Fitting a small helical binder to a DUF4375 protein

A protein surface that mixes oily side chains with charged and polar ones poses an awkward chemical problem. A binder gains by covering the oily parts, but each polar group it buries loses its water and needs a new partner. The site here, on a DUF4375 domain-containing protein from Brevibacillus, is such a surface, formed by helices, loops and the start of the chain.

The target sequence: MREITTEALFHLYLDTLNSCGSYLRNASDDVVGYEVFEQFDIGVVSFFHESSLLRLLNAGLINTETMQRSSELRRLALELQKEDEWSLKALRTSTRWTTLLALADEIRSTINAE

The starting design, an 88-residue minibinder: MSSEARESLRRRFDAALSILEKNGISPEELVSALSELREIAKGMPPKQRRVVNAFWAGVATPGFLEEILERVDEKTADEFLSLLRARS

Co-folded model of the target and the binder:
Amino acid sequence: MREITTEALFHLYLDTLNSCGSYLRNASDDVVGYEVFEQFDIGVVSFFHESSLLRLLNAGLINTETMQRSSELRRLALELQKEDEWSLKALRTSTRWTTLLALADEIRSTINAE
Amino acid sequence: MSSEARESLRRRFDAALSILEKNGISPEELVSALSELREIAKGMPPKQRRVVNAFWAGVATPGFLEEILERVDEKTADEFLSLLRARS
Repeated sequence: MREITTEALFHLYLDTLNSCGSYLRNASDDVVGYEVFEQFDIGVVSFFHESSLLRLLNAGLINTETMQRSSELRRLALELQKEDEWSLKALRTSTRWTTLLALADEIRSTINAE
Repeated sequence: MSSEARESLRRRFDAALSILEKNGISPEELVSALSELREIAKGMPPKQRRVVNAFWAGVATPGFLEEILERVDEKTADEFLSLLRARS
């Protein structure tokens, strides 16, 4: 099976990005579970992978700043998993989660201003 | 999940994709269909939803299939693939 187009990849990247944000602080447990721990989680290892981001950059769909911030979002997400902070409780209480959610908001704001 | 189980799931996943490709189904069409299945799967337990999401991501980005498969329950993935074959 050939790879999807970069345009299709960009839509999946945006879906992943939109599954993460400060709106989750007040969302129900079920919404957080689905958005973060099921959808965003898979996107972190796929559509936010370095090679996926490079494909989007080379296609002109994201710029260098957006790619760098997206790479940082992935790095922070993986670090929270390694440090046993990948949980609903941590999302509600951890300052590192506040940083992660705010970074997702910033990336989305940058893309929308373009 | 054991290395043997992951290899078995990868082979079955690749076989399913090969059949769909031979039938002229594009990766984008398959991702779209799996997106619709994800909406239906919201009524299922989380383990089933994670498998649907994993196959959805695996079609879109097959180079990351190994990392994707590490995040799913082996038995649930086996059952999903068996069910898809029975319904096709």

All structures and outcomes below are computed, and none has been measured in the lab. Each trial makes one or more substitutions in the parent, the best binder so far, and is judged against it.

At the outset, the binder's first two helices meet the target's N-terminal stretch, M1 to T5. The binder's W56, on helix 3, lies against target L12 and F47. Basic side chains on helices 2 and 3 face target Y34, E38, Q39 and D41, while helix 4 and the loop after it run past target I42, V45, S46 and H49.

Trial 1 is R38→Y + R49→Y + F64→Y. In the parent, R38 hydrogen-bonds to target Q39, R49 rests on target Y34 and forms a salt bridge with E38, and F64 lies against target S46 and H49. The predicted effect is strongly negative, and the complex has no reliable pose. Losing positive charge beside an acidic stretch is a plausible cause, though the three tyrosines cannot be judged separately.

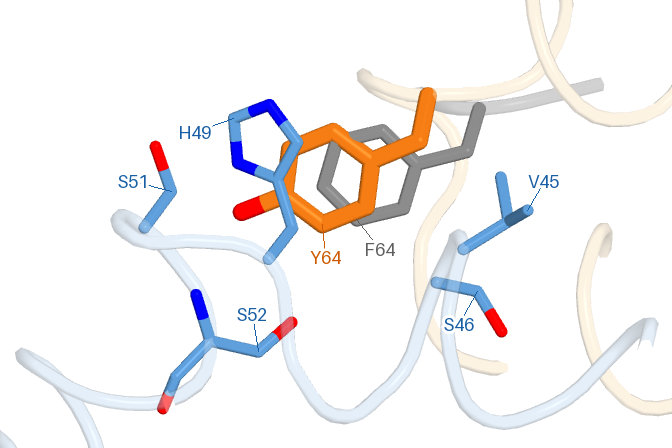
F64→Y near target V45, S46, H49, S51 and S52, with the old side chain in gray, the new one in orange and target residues in blue. Each close-up shows one of several predicted models, with close polar atoms joined by dashes; the description keeps to bonds found in a majority of the models.

Trial 2 is R38→K + F64→Q + I68→L. R38 and F64 have the contacts just described, and I68, on helix 4, only grazes target V45 and S46. The combination is predicted to improve binding and becomes the parent. K38 keeps the bond to target Q39, Q64 still covers target S46 and H49 while adding a hydrogen bond to H49, and L68 settles against target I42 and V45. The binder's R50 loses its bond to the target F37 backbone. An amide facing polar residues and a leucine facing aliphatic ones both make chemical sense, but the credit belongs to the set.

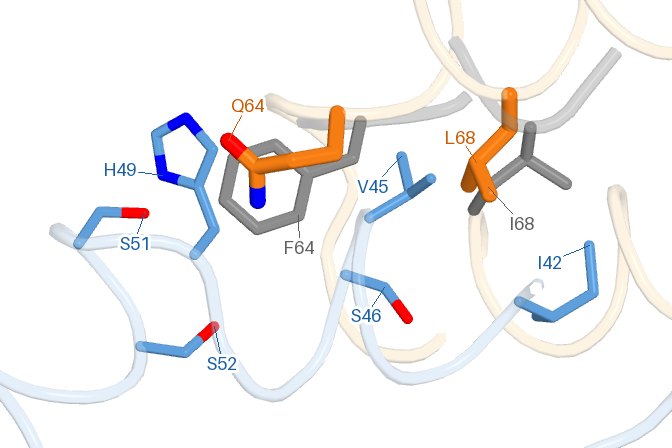
F64→Q and I68→L with target I42, V45, S46, H49, S51 and S52.

Trial 3 is E21→K, a charge reversal on helix 1 where the glutamate lies against target M1. This is predicted to impair binding severely. The lysine hardly reaches M1, and although new contacts form elsewhere, the binder's E28 leaves target I4 and its W56 leaves target L12. The target's free amino terminus and R2 make this corner positive, so repulsion is a likely explanation.

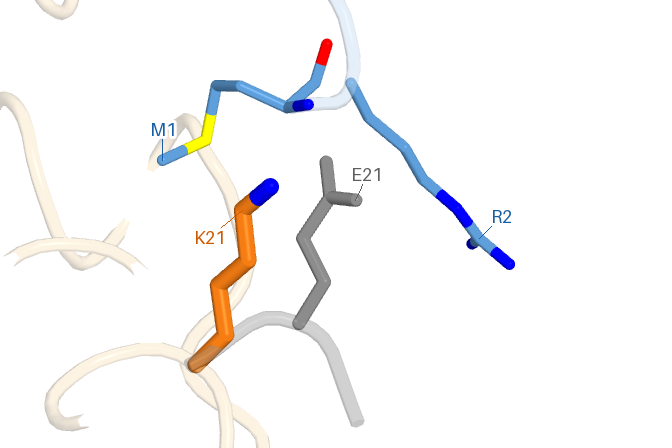
E21→K beside target M1 and R2.

Trial 4 is E28→R + R50→F. E28, on helix 2, touches target I4 and hydrogen-bonds to the T5 backbone, and R50, on helix 3, pairs with target D41. The predicted effect is large and negative. R28 finds no lasting partner, F50 lies on target E38 and I42, and the binder's W56 slips off target L12. Arginine cannot accept a backbone hydrogen bond and phenylalanine cannot form a salt bridge, so either change could be costly.

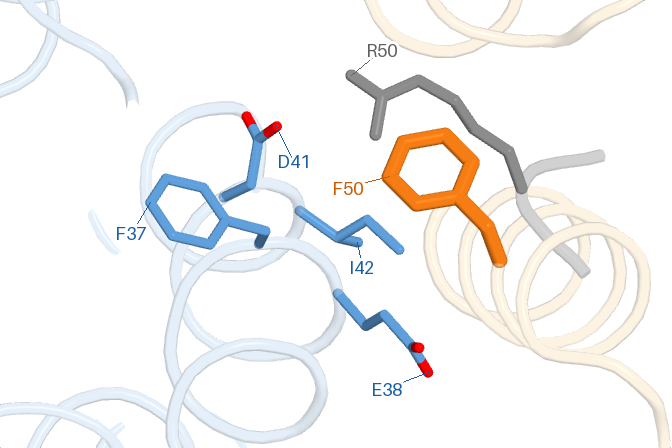
R50→F among target F37, E38, D41 and I42.

Trial 5 is E28→Q + K42→P. It again alters the residue that holds target I4 and T5, along with a helix 2 lysine that leans on target Y34. Predicted binding is greatly impaired, and the binder can no longer be placed with confidence. Glutamine keeps glutamate's shape but not its charge, while proline lacks the backbone NH a helix relies on, and either may be responsible.

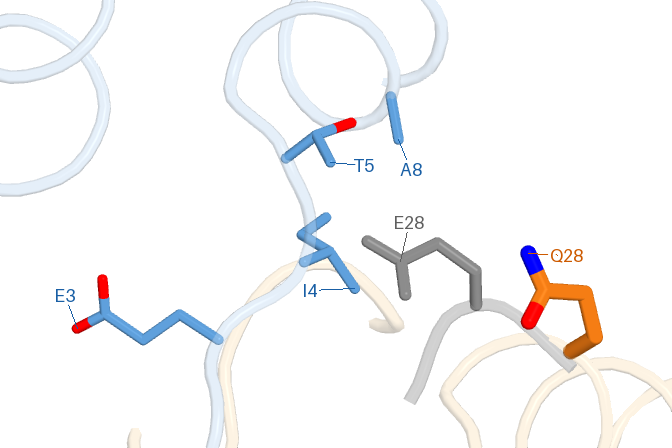
E28→Q laid onto the parent's pose, with target E3, I4, T5 and A8.

Trial 6 is E21→R + A54→G. E21 contacts target M1, and A54, on helix 3, brushes target I42. The pair has a strongly negative predicted effect and yields no trustworthy pose. That fits the lysine result at position 21, although a glycine inside a helix may add a cost of its own.

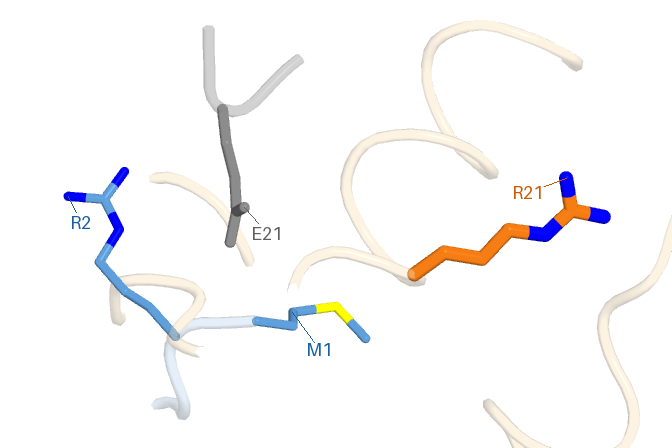
E21→R laid onto the parent's pose, next to target M1 and R2.

Trial 7 is E21→R + L68→P + R71→K. Besides E21 on target M1, this involves L68 on target I42 and V45, and R71, a loop residue that pairs with target D41, touches V45 and hydrogen-bonds to Q81. Together they are predicted to impair binding greatly. K71 preserves the arginine's contacts, but P68 keeps only target V45, R21 merely skims target M1 and I4, and the binder's E28 lets go of target I4 and T5. Positions 21 and 68 therefore look the likelier culprits.

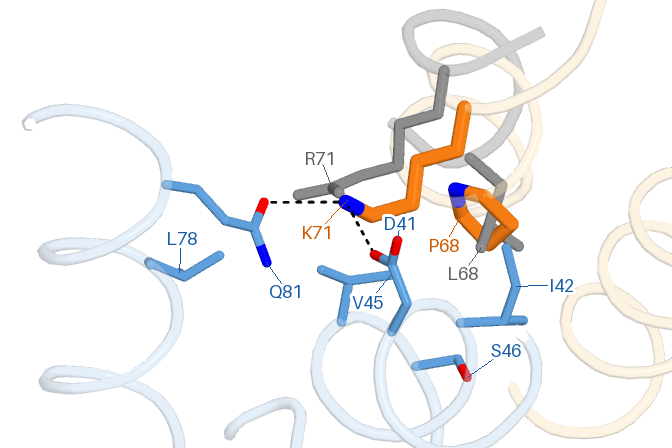
R71→K and L68→P with target D41, I42, V45, S46, L78 and Q81.

Trial 8 is L68→R alone, replacing the leucine that covers target I42 and V45. The predicted effect is sharply negative, with no dependable pose. Target D41 is nearby but evidently offers too little compensation, probably because a charged group is a poor cover for an aliphatic patch.

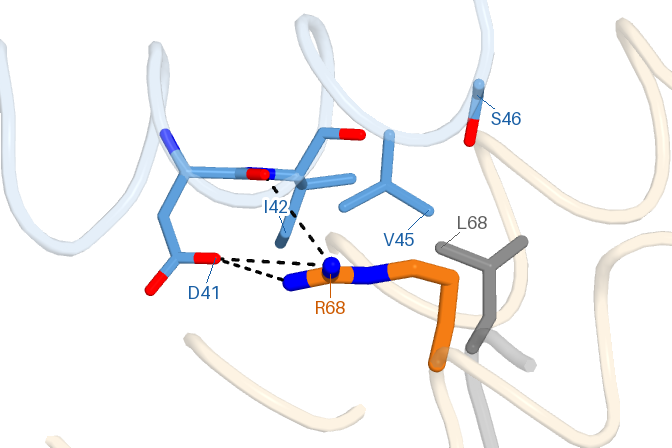
L68→R with target D41, I42, V45 and S46.

Trial 9 is A16→Y, at a helix 1 position with no consistent target contact. The substitution is predicted to improve binding, and it is carried forward. The tyrosine makes no lasting contact with the target either, so the interface does not explain the gain. It might help the binder hold its own shape, but that is conjecture.

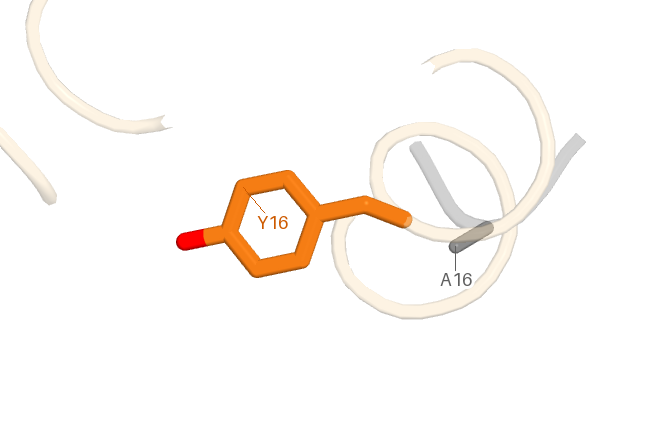
A16→Y, with the old binder laid onto the new pose and no target residue close enough to draw.

Trial 10 is K42→E + R49→K + R50→A. In this parent K42 rests on target Y34, R49 pairs with target E38, and R50 both pairs with target D41 and bonds to the F37 backbone. The predicted effect on binding is heavily negative, and no convincing pose emerges. One positive charge is reversed and another removed opposite an acidic surface, which probably weakens the attraction. Whether lysine alone could serve at 49 stays open.

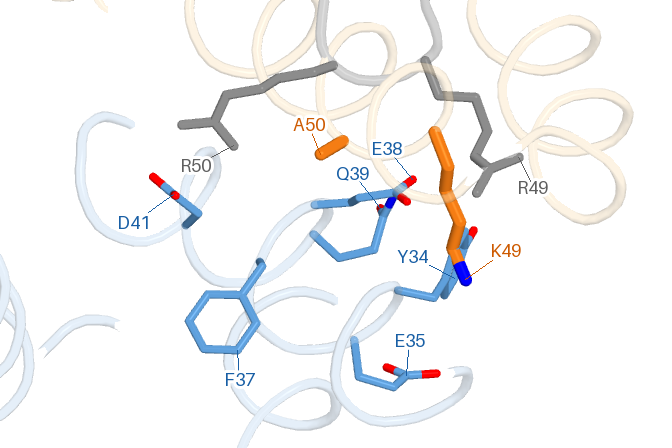
R50→A and R49→K laid onto the parent's pose, with target Y34, E35, F37, E38, Q39 and D41.

Trial 11 is P46→R + A57→Y + Q64→N. On helix 3, P46 has no regular partner and A57 sits against target F47, while Q64 now hydrogen-bonds to target H49 and S51 and touches S46. This set is predicted to impair binding by a wide margin. R46 just reaches target F37 and E38, and Y57 spreads over target I42, G43 and F47. The shorter N64 touches H49 without either hydrogen bond, and the binder's R71 loses target D41. The added bulk may displace the binder, or asparagine may simply lack the reach.

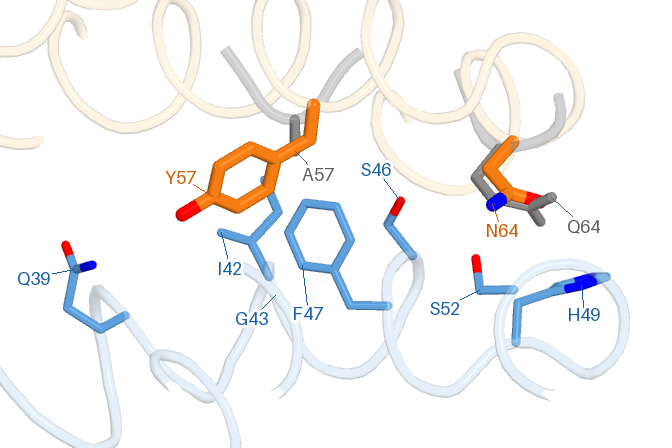
Q64→N and A57→Y with target Q39, I42, G43, S46, F47, H49 and S52.

Trial 12 is R49→L, a single substitution at the helix 3 arginine that pairs with target E38. Its predicted effect is strongly negative and leaves the pose uncertain. Leucine suits a helix but offers a carboxylate nothing, so this is the clearest sign that the salt bridge matters.

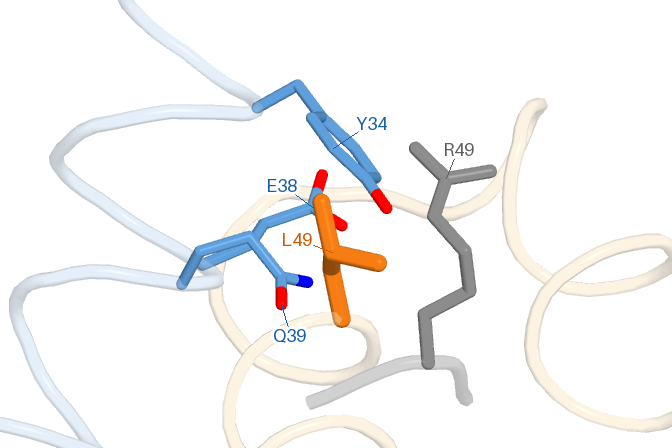
R49→L laid onto the parent's pose, facing target Y34, E38 and Q39.

Trial 13 is K38→P + N53→L. K38 hydrogen-bonds to target Q39, and N53, on helix 3, lightly touches target E38, Q39 and I42. Binding is predicted to be badly impaired, and no pose is well supported. Proline removes a donor and may kink helix 2, while leucine puts an oily group near polar ones. The two effects cannot be separated.

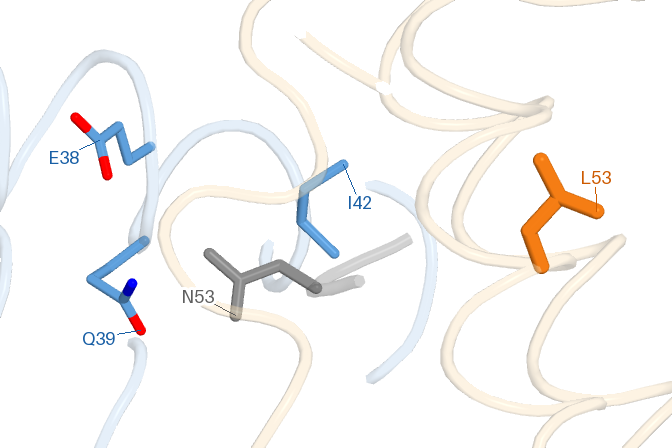
N53→L laid onto the parent's pose, near target E38, Q39 and I42.

Trial 14 is A60→G + T61→A. A60, at the end of helix 3, lies against target F47, and T61, in the following loop, against target S46 and F47. Here the predicted effect is positive, and both substitutions pass into the parent. A61 keeps the threonine's partners, while G60 only skims target I4, L9, L12 and F47. With no new bond to account for the gain, one possibility is that smaller residues let this turn sit more comfortably against the target.

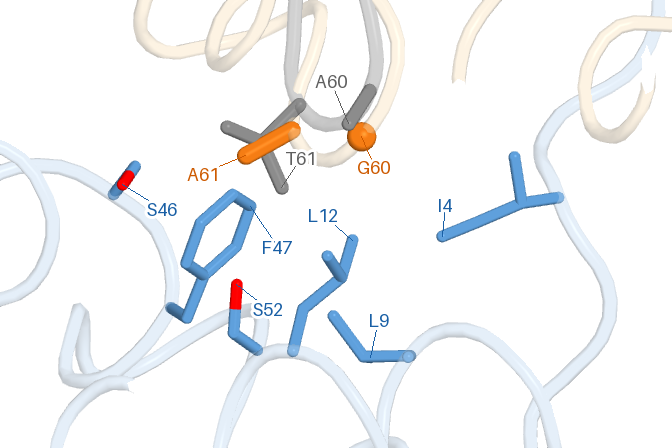
T61→A and A60→G with target I4, L9, L12, S46, F47 and S52.

Trial 15 is S26→P + G60→M. S26, in the loop before helix 2, grazes target M1 and R2, and G60 has the light contacts just described. The pair is predicted to impair binding substantially. M60 does press against target I4, L12 and F47, but P26 has no lasting contact, and the binder's E21, P27 and E28 lose contacts with target M1, I4 and R2, respectively. Methionine may wedge the target's N-terminal stretch away, or proline may reshape the loop beside it.

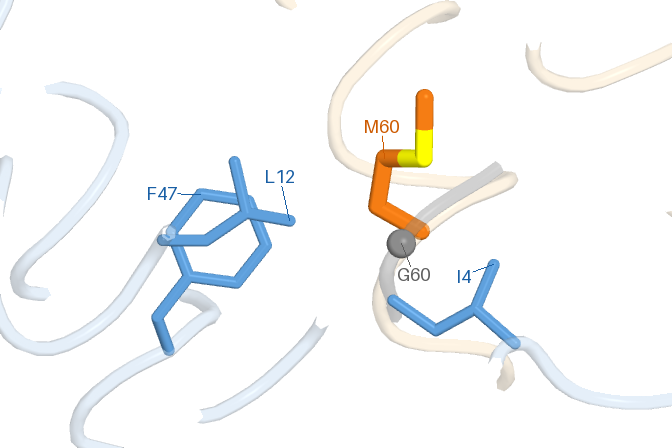
G60→M against target I4, L12 and F47.

Trial 16 is V31→D + N53→Y + R71→E. V31, on helix 2, brushes target I4 and L12, N53 brushes target E38, Q39 and I42, and R71 pairs with target D41. A large negative effect is predicted, without a credible pose. Each change has a possible cost: a carboxylate near oily residues, a large ring in limited space, and an acid facing another acid.

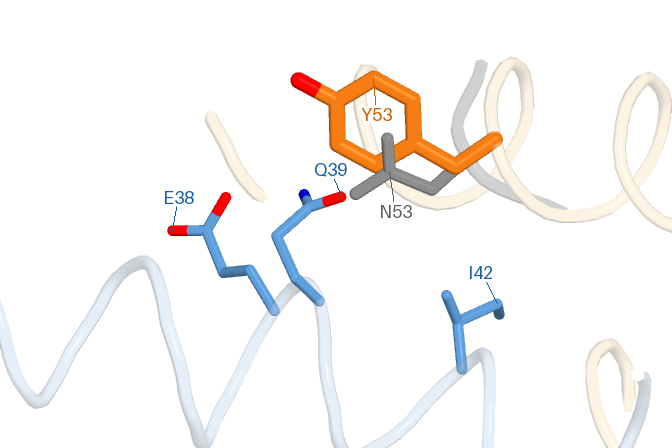
N53→Y laid onto the parent's pose, with target E38, Q39 and I42.

Trial 17 is A61→H + R71→H. A61 sits on target S46 and F47, and R71 forms its salt bridge with target D41. The two histidines are predicted to impair binding severely, and the binder's placement becomes unreliable. The ring may crowd position 61, and at 71 a short, mostly neutral side chain is probably a weak stand-in for arginine.

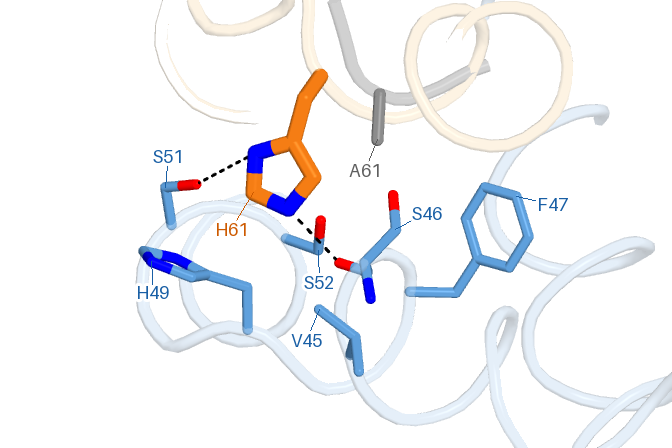
A61→H with target V45, S46, F47, H49, S51 and S52.

Trial 18 is Y16→A + L17→I + I19→A, all on helix 1, where only L17 of the three touches the target, at M1. The predicted effect is negative, though milder than the earlier losses. I17 still contacts M1, neither alanine gains a partner, and the binder's E21 shifts its backbone hydrogen bond from target M1 to R2. The contacts explain little. Undoing the tyrosine from trial 9 may contribute, but it is not isolated here.

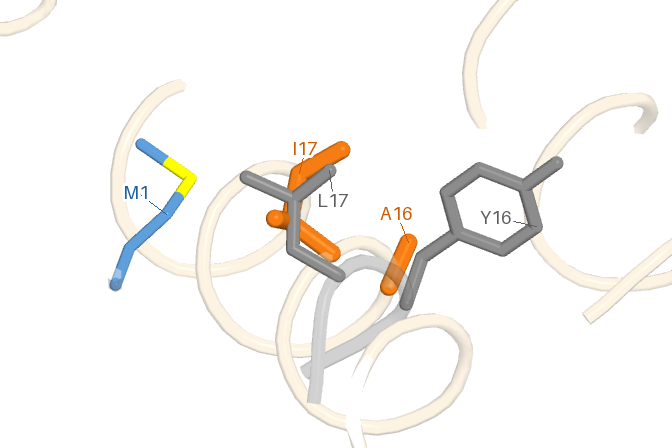
L17→I and Y16→A with target M1.

The best design overall is the one from trial 14, carrying A16→Y + R38→K + A60→G + T61→A + F64→Q + I68→L. It is predicted to bind far better than the start, and its interface is modelled with confidence.

Its sequence: MSSEARESLRRRFDAYLSILEKNGISPEELVSALSELKEIAKGMPPKQRRVVNAFWAGVGAPGQLEELLERVDEKTADEFLSLLRARS

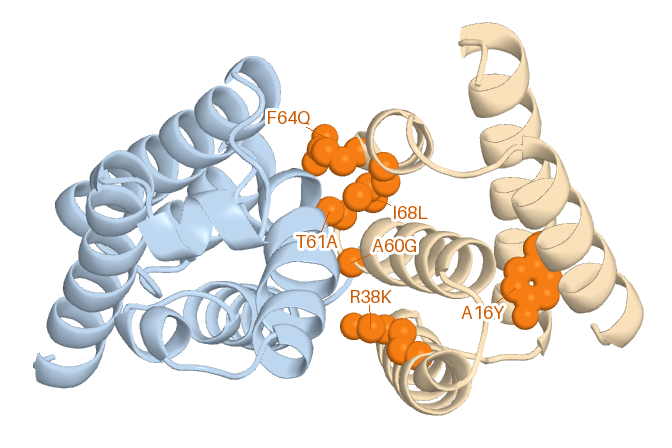
The whole final complex, with the target in pale blue, the binder in pale orange and side chains that differ from the start as orange spheres.

The predictions favor a binder that matches this target's charge region by region. At the target's N-terminus, that means acidic E21 and E28 on the binder, meeting target M1, R2 and the T5 backbone, with the binder's L17 and P27 packed alongside. Along the target's acidic helix, it means the binder's R49 for target E38 and R71 for target D41, with K38 donating a hydrogen bond to target Q39 and K42 resting on target Y34.

Between these charges, the favored binder has W56 on target L12 and F47, leucine at 68 on target I42 and V45, and small residues at 57, 60 and 61 near target F47. Glutamine at 64 suits the polar edge of target S46, H49 and S51. Tyrosine at 16 is favored too, for reasons the contacts do not reveal.

The clearest things to avoid, each predicted to be costly on its own, are lysine at 21, leucine at 49 and arginine at 68. Prolines in the binder's helices, bulky residues near target F47 and removal of the charge at 28 or 71 also look unfavorable, though they were only tried alongside other substitutions.